The target is a DUF2384 domain-containing protein from Deefgea, possibly just one domain of it: MLKMHELLNAAPLSQISYIRLGLLAQEAVSISVQYQISLSDIARVLHIPLRSLQYLVRQEQELSAVTSERLFRLARVASYASCIYGDLITTGNWLTRPNSVLNQMTPLSLLDTAYGGQEVERILRSIEYGLPV

The starting design is a 64-residue minibinder: MSKKEVLELIKEQLEEAMSNLAIAQYYWLENYGDSEDAEEVKEFFDEQFDILDDAYDEVDELLN

Modelled complex:
Amino acid sequence: MLKMHELLNAAPLSQISYIRLGLLAQEAVSISVQYQISLSDIARVLHIPLRSLQYLVRQEQELSAVTSERLFRLARVASYASCIYGDLITTGNWLTRPNSVLNQMTPLSLLDTAYGGQEVERILRSIEYGLPV
Amino acid sequence: MSKKEVLELIKEQLEEAMSNLAIAQYYWLENYGDSEDAEEVKEFFDEQFDILDDAYDEVDELLN
């Protein structure tokens, strides 16, 4: 079993392979604990009902490839934000709070799509390099 | 609040309880997942999940 932090550092082709096979649903719980993001919010990003996520965790089952890609995107963006903000709790707070640059949407809510993920990463790069957002 | 609104809130709280139970199990697995009693502890968590899941379904039946 490859943990999320190991997967984030793996080669791109390995990342693709593991996502296609399906990440363990338990990785969603790990992210919830690390960043203090509710499982309800994570389930919303994953586009699955919270009870379905709870069932998959309880049964030690894998997420689908599509759901795994959403979880990986969340983890990758959160990891990048944590490097900028310097701690996991601050990162989770930033991800879950309304952001004026995003018309009061939360950065987390945009991570259900690749294009939303690109926009959140653009904002993080602007913060990192002191550029206008 | 209406009876329907209260029952919906109760369902939300039962879902949150199941999420907290999953987090509790996560902490056990991270620290003691390889222990001699791992199977027994898994059975304990499964029983608690079943109780909460059944309670959720009973409340949901009252809404329908």
């Amino acid at each position: 079993m490859l943990k999320m932090h190991e997967l984030l550092n793996a080669a791109p082709l390995s990342q693709i392979s593991y996502i296609r096979l399906g990440l363990l649903a338990q990785e969603a719980v790990s992210i919830s604990v690390q960043y203090q993001i509710s499982l309800s919010d994570i389930a919303r990003v994953l586009h699955i009902p919270l009870r379905s996520l709870q069932y998959l965790v309880r049964q030690e089952q894998e997420l689908s490839a599509v759901t795994s890609e959403r979880l990986f995107r969340l983890a990758r963006v959160a990891s990048y934000a944590s490097c900028i903000y310097g701690d996991l709790i601050t990162t989770g707070n930033w991800l879950t709070r309304p952001n004026s640059v995003l018309n009061q949407m939360t950065p987390l809510s945009l991570l259900d799509t690749a294009y939303g993920g690109q926009e959140v990463e653009r904002i993080l790069r602007s913060i990192e390099y002191g550029l206008p957002v | 609040m209406s009876k329907k609104e209260v029952l919906e809130l109760i369902k939300e709280q039962l879902e949150e309880a199941m999420s907290n139970l999953a987090i509790a199990q996560y902490y056990w697995l991270e620290n003691y997942g390889d222990s001699e009693d791992a199977e027994e502890v898994k059975e304990f968590f499964d029983e608690q999940f079943d109780i909460l899941d059944d309670a959720y379904d009973e409340v949901d039946e009252l809404l329908n």

The site is mostly helical. The target's Val29, Ser30 and Val33 meet the binder's first helix, which also reaches Leu39, Arg51, Gln54 and the loop residue Lys3. The second helix faces the target's Arg51 and Arg58, with Glu60 in a nearby loop. All structures here are computed, and each effect on binding is a judgment of the modelled interface rather than a measurement. Every variant is built on the best design so far, called the reference, and all changes are in the binder.

## Variant 1: Glu16Asp, Gln25Arg, Asp53Ala

Together, Glu16Asp, Gln25Arg and Asp53Ala are predicted to improve binding. Position 25, previously without a steady contact, now forms a salt bridge with the target's Glu60. Ala53 gives up a salt bridge to the target's Arg51, and position 16 has no steady contact either way.

Elsewhere, the binder's Met18 gains packing on Arg51, Asp46 packs on Arg58 and Lys42 pairs with Glu60, while Asp57 loses its bridge to Arg51. Pairing with Glu60 may explain the gain, but no change is isolated. All three enter the reference.

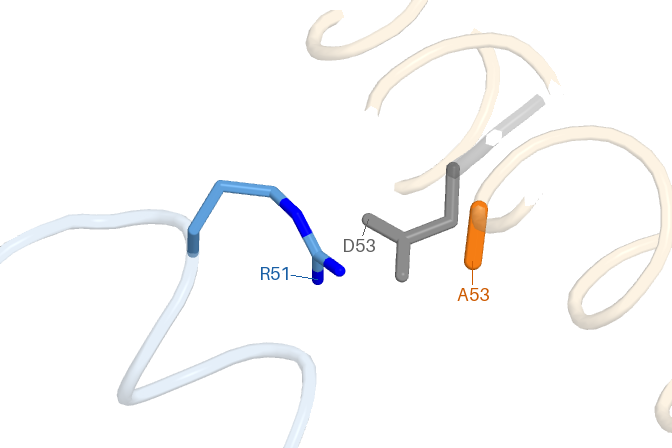
Asp53Ala beside the target's Arg51, with the old side chain gray, the new one orange and target residues blue. Here and below, any dashes link polar atoms that lie close in one sampled model; the description keeps to bonds found in a majority of the models.

## Variant 2: Tyr27Ser, Asp50Leu

With Tyr27Ser and Asp50Leu, the design is predicted to bind far more weakly, and it has no reliable pose. In the reference, Tyr27 covers the target's Val33 and Asp50 pairs with its Arg58. Serine offers little nonpolar surface and leucine has no charge, so either loss could matter.

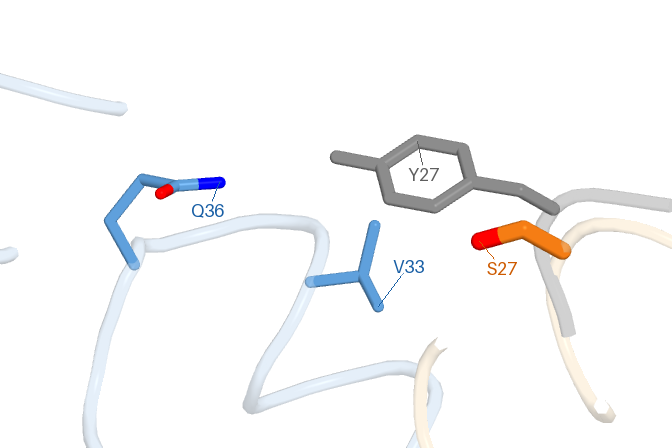
Tyr27Ser with the target's Val33 and Gln36.

## Variant 3: Glu15Phe, Phe49Ser

The pair Glu15Phe and Phe49Ser is computed to be strongly unfavorable, leaving the binder's placement uncertain. Glu15 normally rests on the target's Leu50 and makes a backbone hydrogen bond with Gln54, while Phe49 lies against Gln54 and Arg58. Both helices thus have a contact with Gln54 at stake.

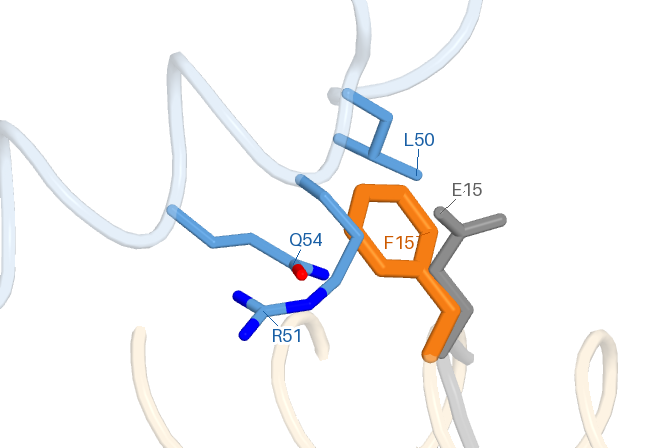
Glu15Phe, overlaid on the reference pose, with the target's Leu50, Arg51 and Gln54.

## Variant 4: Glu15Arg, Ala53Lys

Combining Glu15Arg with Ala53Lys is predicted to impair binding severely. No dependable complex emerges. Both changes put positive charge near the target's Arg51, so repulsion is a reasonable guess.

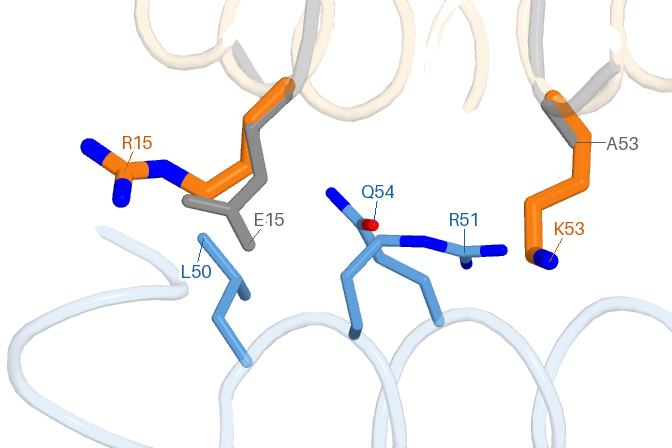
Glu15Arg and Ala53Lys, overlaid on the reference pose, with the target's Leu50, Arg51 and Gln54.

## Variant 5: Tyr26Met, Tyr27Leu, Asp57Glu

Tyr26Met, Tyr27Leu and Asp57Glu are predicted to be very damaging as a set. Tyr26 spans the target's Val29, Ser30 and Val33, whereas methionine keeps only Val29 and picks up Gln26. Leu27 still meets Val33, and position 57 only grazes Arg51 before and after. Broad rings may cover this patch better than aliphatic chains, though neither tyrosine is tested alone.

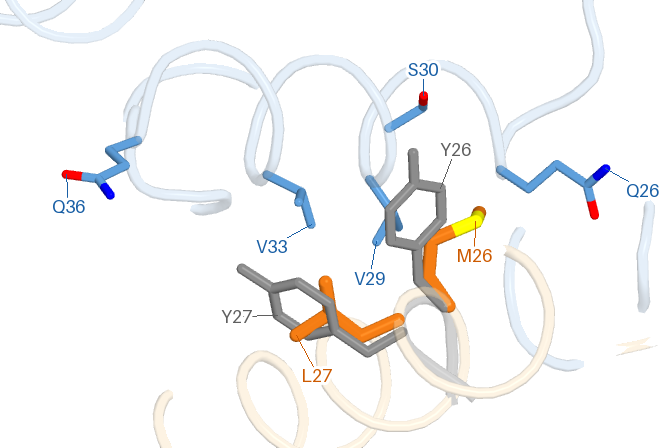
Tyr26Met and Tyr27Leu with the target's Gln26, Val29, Ser30, Val33 and Gln36.

## Variant 6: Glu15Phe

On its own, Glu15Phe is predicted to be highly harmful, with no trustworthy pose. This change is therefore enough to account for variant 3. A bulky ring may not fit where glutamate lies against the target's Leu50 and Gln54, and it also removes a negative charge near Arg51.

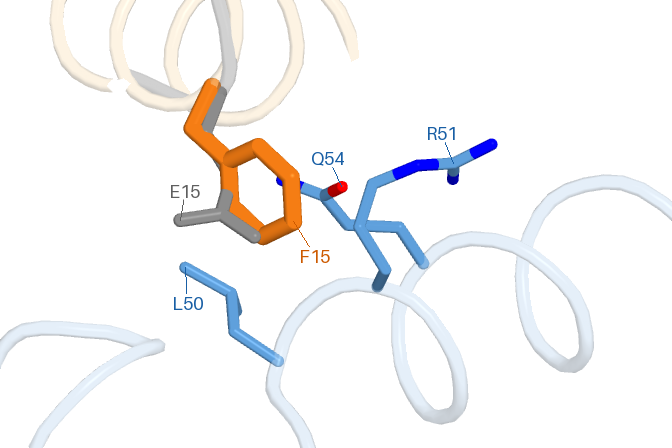
Glu15Phe, overlaid on the reference pose, beside the target's Leu50, Arg51 and Gln54.

## Variant 7: Ile23Met, Asp50Phe

Much weaker binding is predicted for Ile23Met with Asp50Phe, and the pose is unresolved. Methionine alters the side chain touching the target's Val33, while phenylalanine cannot keep the salt bridge to Arg58. As in variant 2, Asp50 is suspect, but a second change clouds the reading.

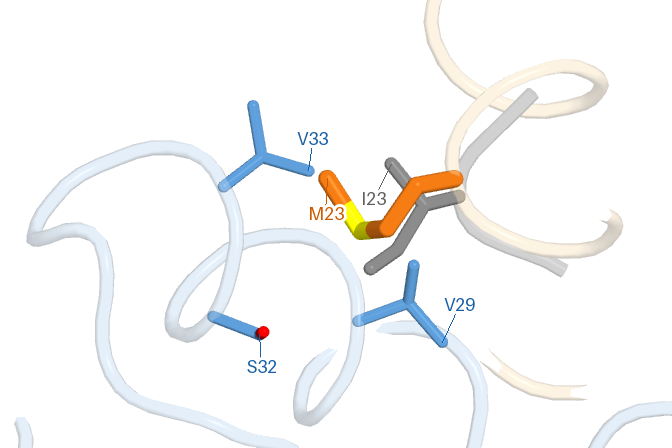
Ile23Met, overlaid on the reference pose, with the target's Val29, Ser32 and Val33.

## Variant 8: Ser19Glu, Phe49Ser

Ser19Glu plus Phe49Ser is computed to be very unfavorable and yields no convincing arrangement. The small Ser19 sits against the target's Leu39 and hydrogen-bonds to Gln54, where a longer, charged chain may be hard to accommodate. Losing the Phe49 ring could equally be responsible.

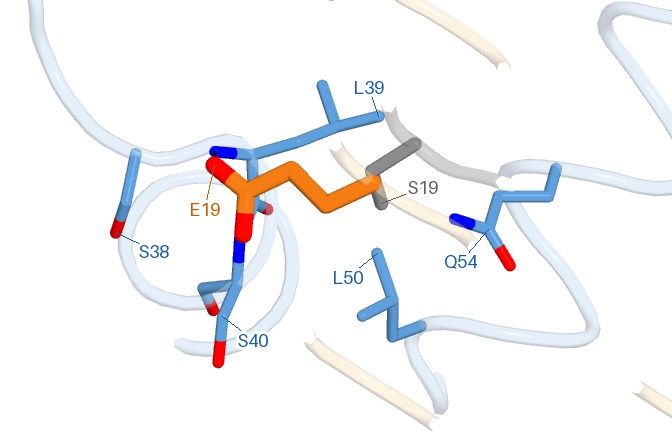
Ser19Glu with the target's Ser38, Leu39, Ser40, Leu50 and Gln54.

## Variant 9: Phe49Leu

Phe49Leu is predicted to impair binding sharply, and the binder no longer docks with confidence. Leucine is still hydrophobic, so the contact with the target's Gln54 and Arg58 seems to need more than that. A flat aromatic face generally suits amide and guanidinium groups.

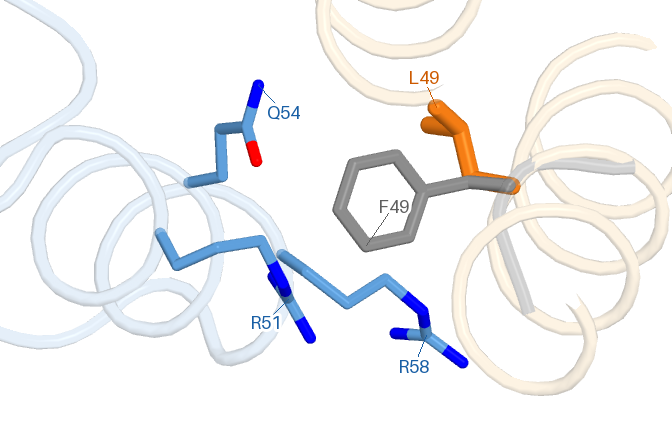
Phe49Leu, overlaid on the reference pose, with the target's Arg51, Gln54 and Arg58.

## Variant 10: Asp46Glu

Asp46Glu is predicted to be severely damaging, with no settled pose. Asp46 packs on the target's Arg58 but also lies near the like-charged Glu60. An extra methylene might push the charge closer to Glu60, although the contacts cannot confirm this.

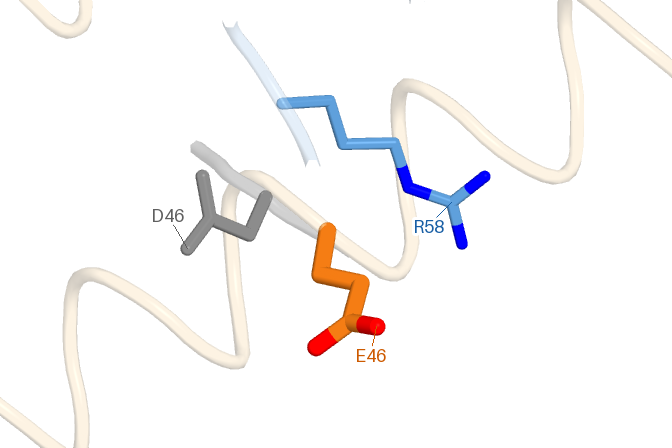
Asp46Glu beside the target's Arg58.

## Variant 11: Lys42Asn, Ala53Leu

A design carrying Lys42Asn and Ala53Leu is predicted to bind much more weakly. Its placement is unreliable. Asparagine cannot keep Lys42's salt bridge to the target's Glu60, and leucine adds bulk beside Arg51, so either could be the cause.

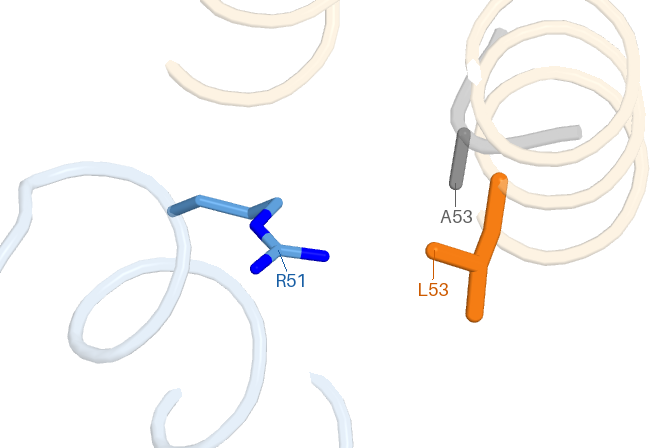
Ala53Leu beside the target's Arg51.

## Variant 12: Tyr56Ala

Tyr56Ala is predicted to be harmful, though less so than the preceding changes. The ring packs on the target's Arg51, which alanine scarcely reaches, and the binder's Glu15 also loses contact with Leu50. Asp57 regains its bridge to Arg51 and Arg25 hydrogen-bonds to the target's Arg58 backbone, but these apparently do not make up for the lost packing.

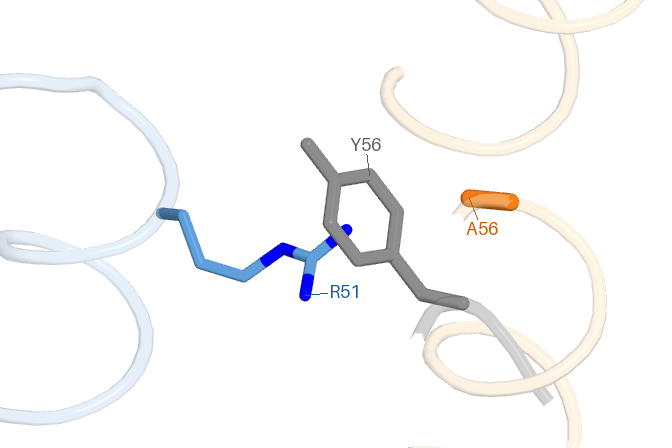
Tyr56Ala beside the target's Arg51.

## Variant 13: Asp34Gly, Asp46Gln

Asp34Gly with Asp46Gln is predicted to be advantageous. Gln46 keeps the packing on the target's Arg58 without placing a negative charge by Glu60, and the binder's Asp57 again pairs with Arg51. Glutamine is about the size of the glutamate in variant 10, which suggests that charge matters more than length here.

Gly34 makes no steady target contact, just like the aspartate before it, but could contribute through the shape of its loop. Both changes are carried forward.

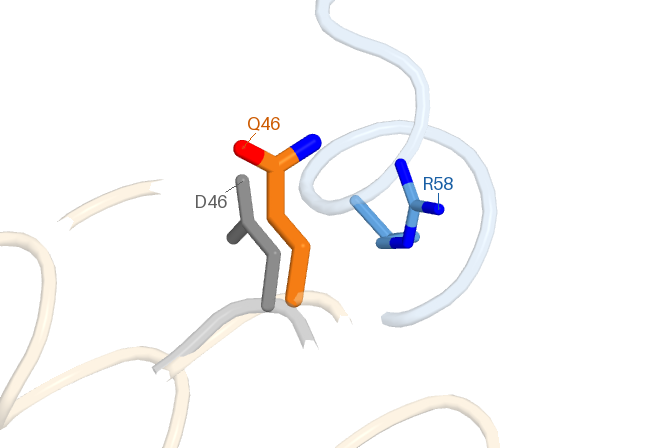
Asp46Gln beside the target's Arg58.

## Variant 14: Ala22Leu

With Ala22Leu, the design is predicted to bind more tightly. Alanine only brushes the target's Val29, Leu39 and Val57, whereas leucine packs against Gln54, Val57 and Arg58, probably filling spare room. The binder's Arg25 also settles against Arg58 and hydrogen-bonds to its backbone, despite their like charges. This becomes the reference.

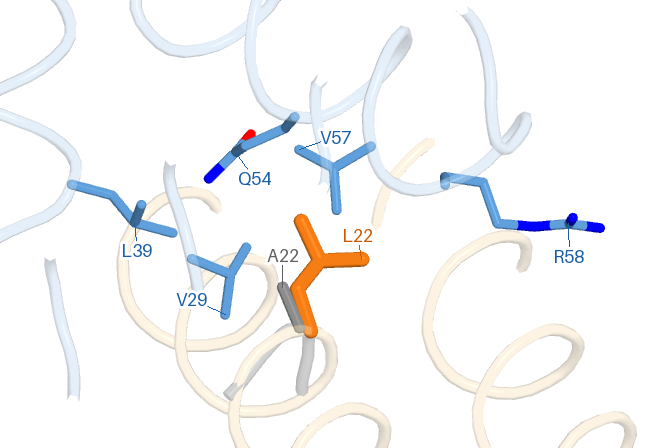
Ala22Leu with the target's Val29, Leu39, Gln54, Val57 and Arg58.

## Variant 15: Ala53Ser

Ala53Ser is predicted to be harmless, leaving binding about the same. Serine adds hydrogen bonds to the target's Arg51 and Tyr55, where alanine makes little contact. Such bonds may merely replace ones to water. The reference keeps alanine.

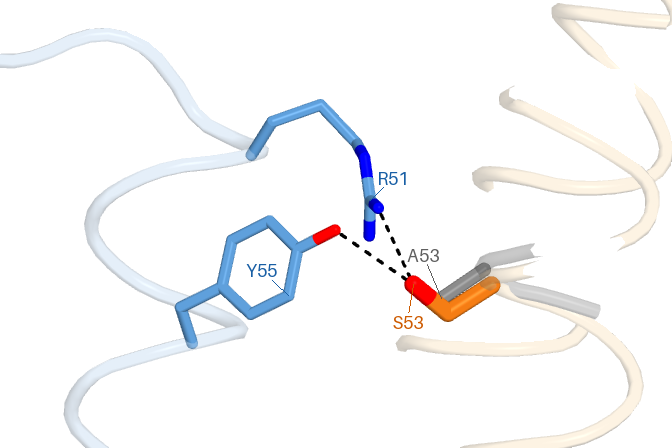
Ala53Ser with the target's Arg51 and Tyr55.

## Variant 16: Glu15Lys, Met18Ala

Glu15Lys and Met18Ala together are computed to be strongly unfavorable. Lys15 retains the backbone hydrogen bond with the target's Gln54 and still touches Arg51, but leaves Leu50. Ala18 loses methionine's packing on Arg51.

The binder's Ser19 gains contact with Leu39, while Arg25 stops packing on Arg58 and Phe49 on Gln54. Reduced cover for Arg51 and a positive charge beside it may both contribute.

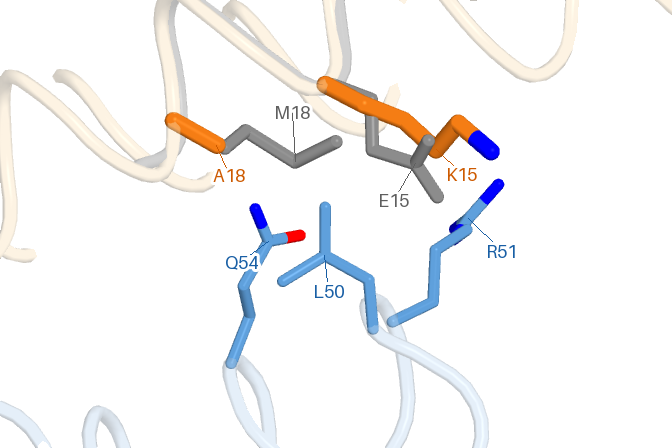
Glu15Lys and Met18Ala with the target's Leu50, Arg51 and Gln54.

## Variant 17: Leu22Trp, Phe49Asn

Leu22Trp with Phe49Asn is predicted to impair binding greatly, and no credible pose results. Tryptophan may overfill the space by the target's Gln54, Val57 and Arg58. However, asparagine also removes the ring at 49, a loss that suffices in variant 9, so tryptophan cannot be judged separately.

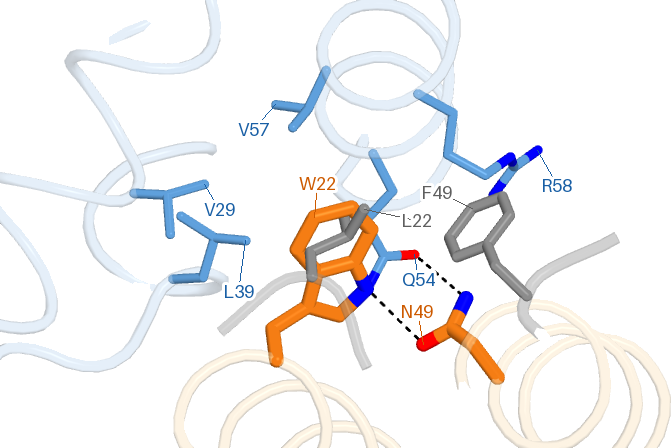
Leu22Trp and Phe49Asn with the target's Val29, Leu39, Gln54, Val57 and Arg58.

## Variant 18: Phe49Tyr

Phe49Tyr is predicted to be tolerated, with no clear gain or loss. Tyrosine preserves the packing on the target's Gln54 and Arg58 and adds a hydrogen bond to Arg51. Set beside the leucine result, this points to the ring as the important feature. Phenylalanine stays.

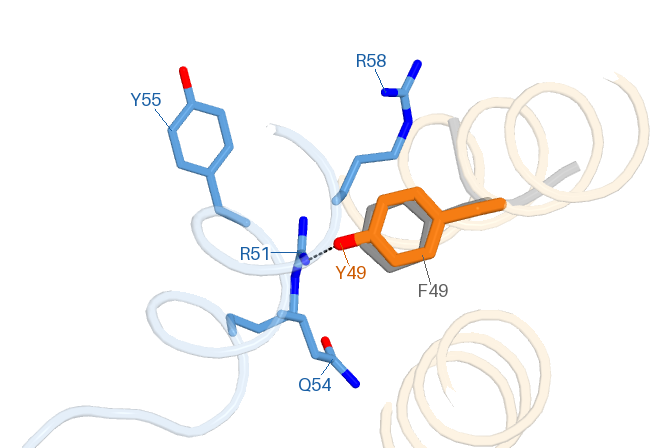
Phe49Tyr with the target's Arg51, Gln54, Tyr55 and Arg58.

## The resulting design

The best design is variant 14, which carries Glu16Asp, Ala22Leu, Gln25Arg, Asp34Gly, Asp46Gln and Asp53Ala. It has a confidently modelled interface and is predicted to bind far more tightly than the start.

Its sequence is: MSKKEVLELIKEQLEDAMSNLLIARYYWLENYGGSEDAEEVKEFFQEQFDILADAYDEVDELLN

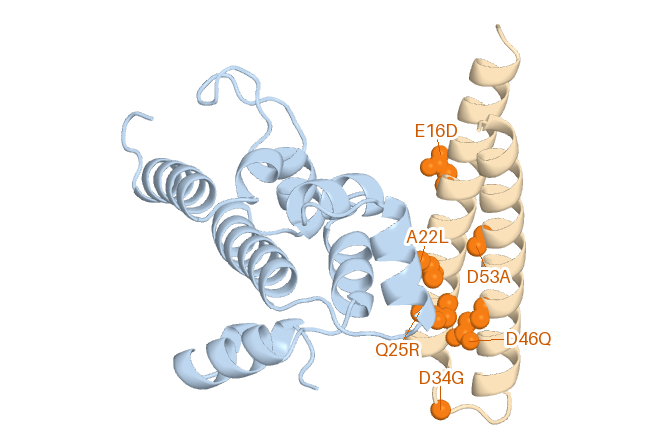
The final complex, with the target pale blue, the binder pale orange and side chains that differ from the start as orange spheres.

## What this target wants

The predictions favor close packing around the target's Arg51, Gln54, Val57 and Arg58. Single changes support leucine over alanine at binder position 22, an aromatic ring at 49, tyrosine over alanine at 56, and glutamate over phenylalanine at 15.

Combined changes give less certain support to Tyr26 and Tyr27 over the target's Val29 and Val33, Met18 on Arg51, and a small Ser19 by Gln54. Near the target's Glu60, the favored set is positive Arg25 and Lys42 with neutral Gln46. The binder's Glu30, Asp50 and Asp57 complete the interface by pairing with Lys3, Arg58 and Arg51, respectively.

The predictions argue against glutamate at 46 and against removing the interface rings, and more tentatively against positive charge at 15 or bulk at 53. Extra hydrogen bonds from positions 49 and 53 bring no computed benefit.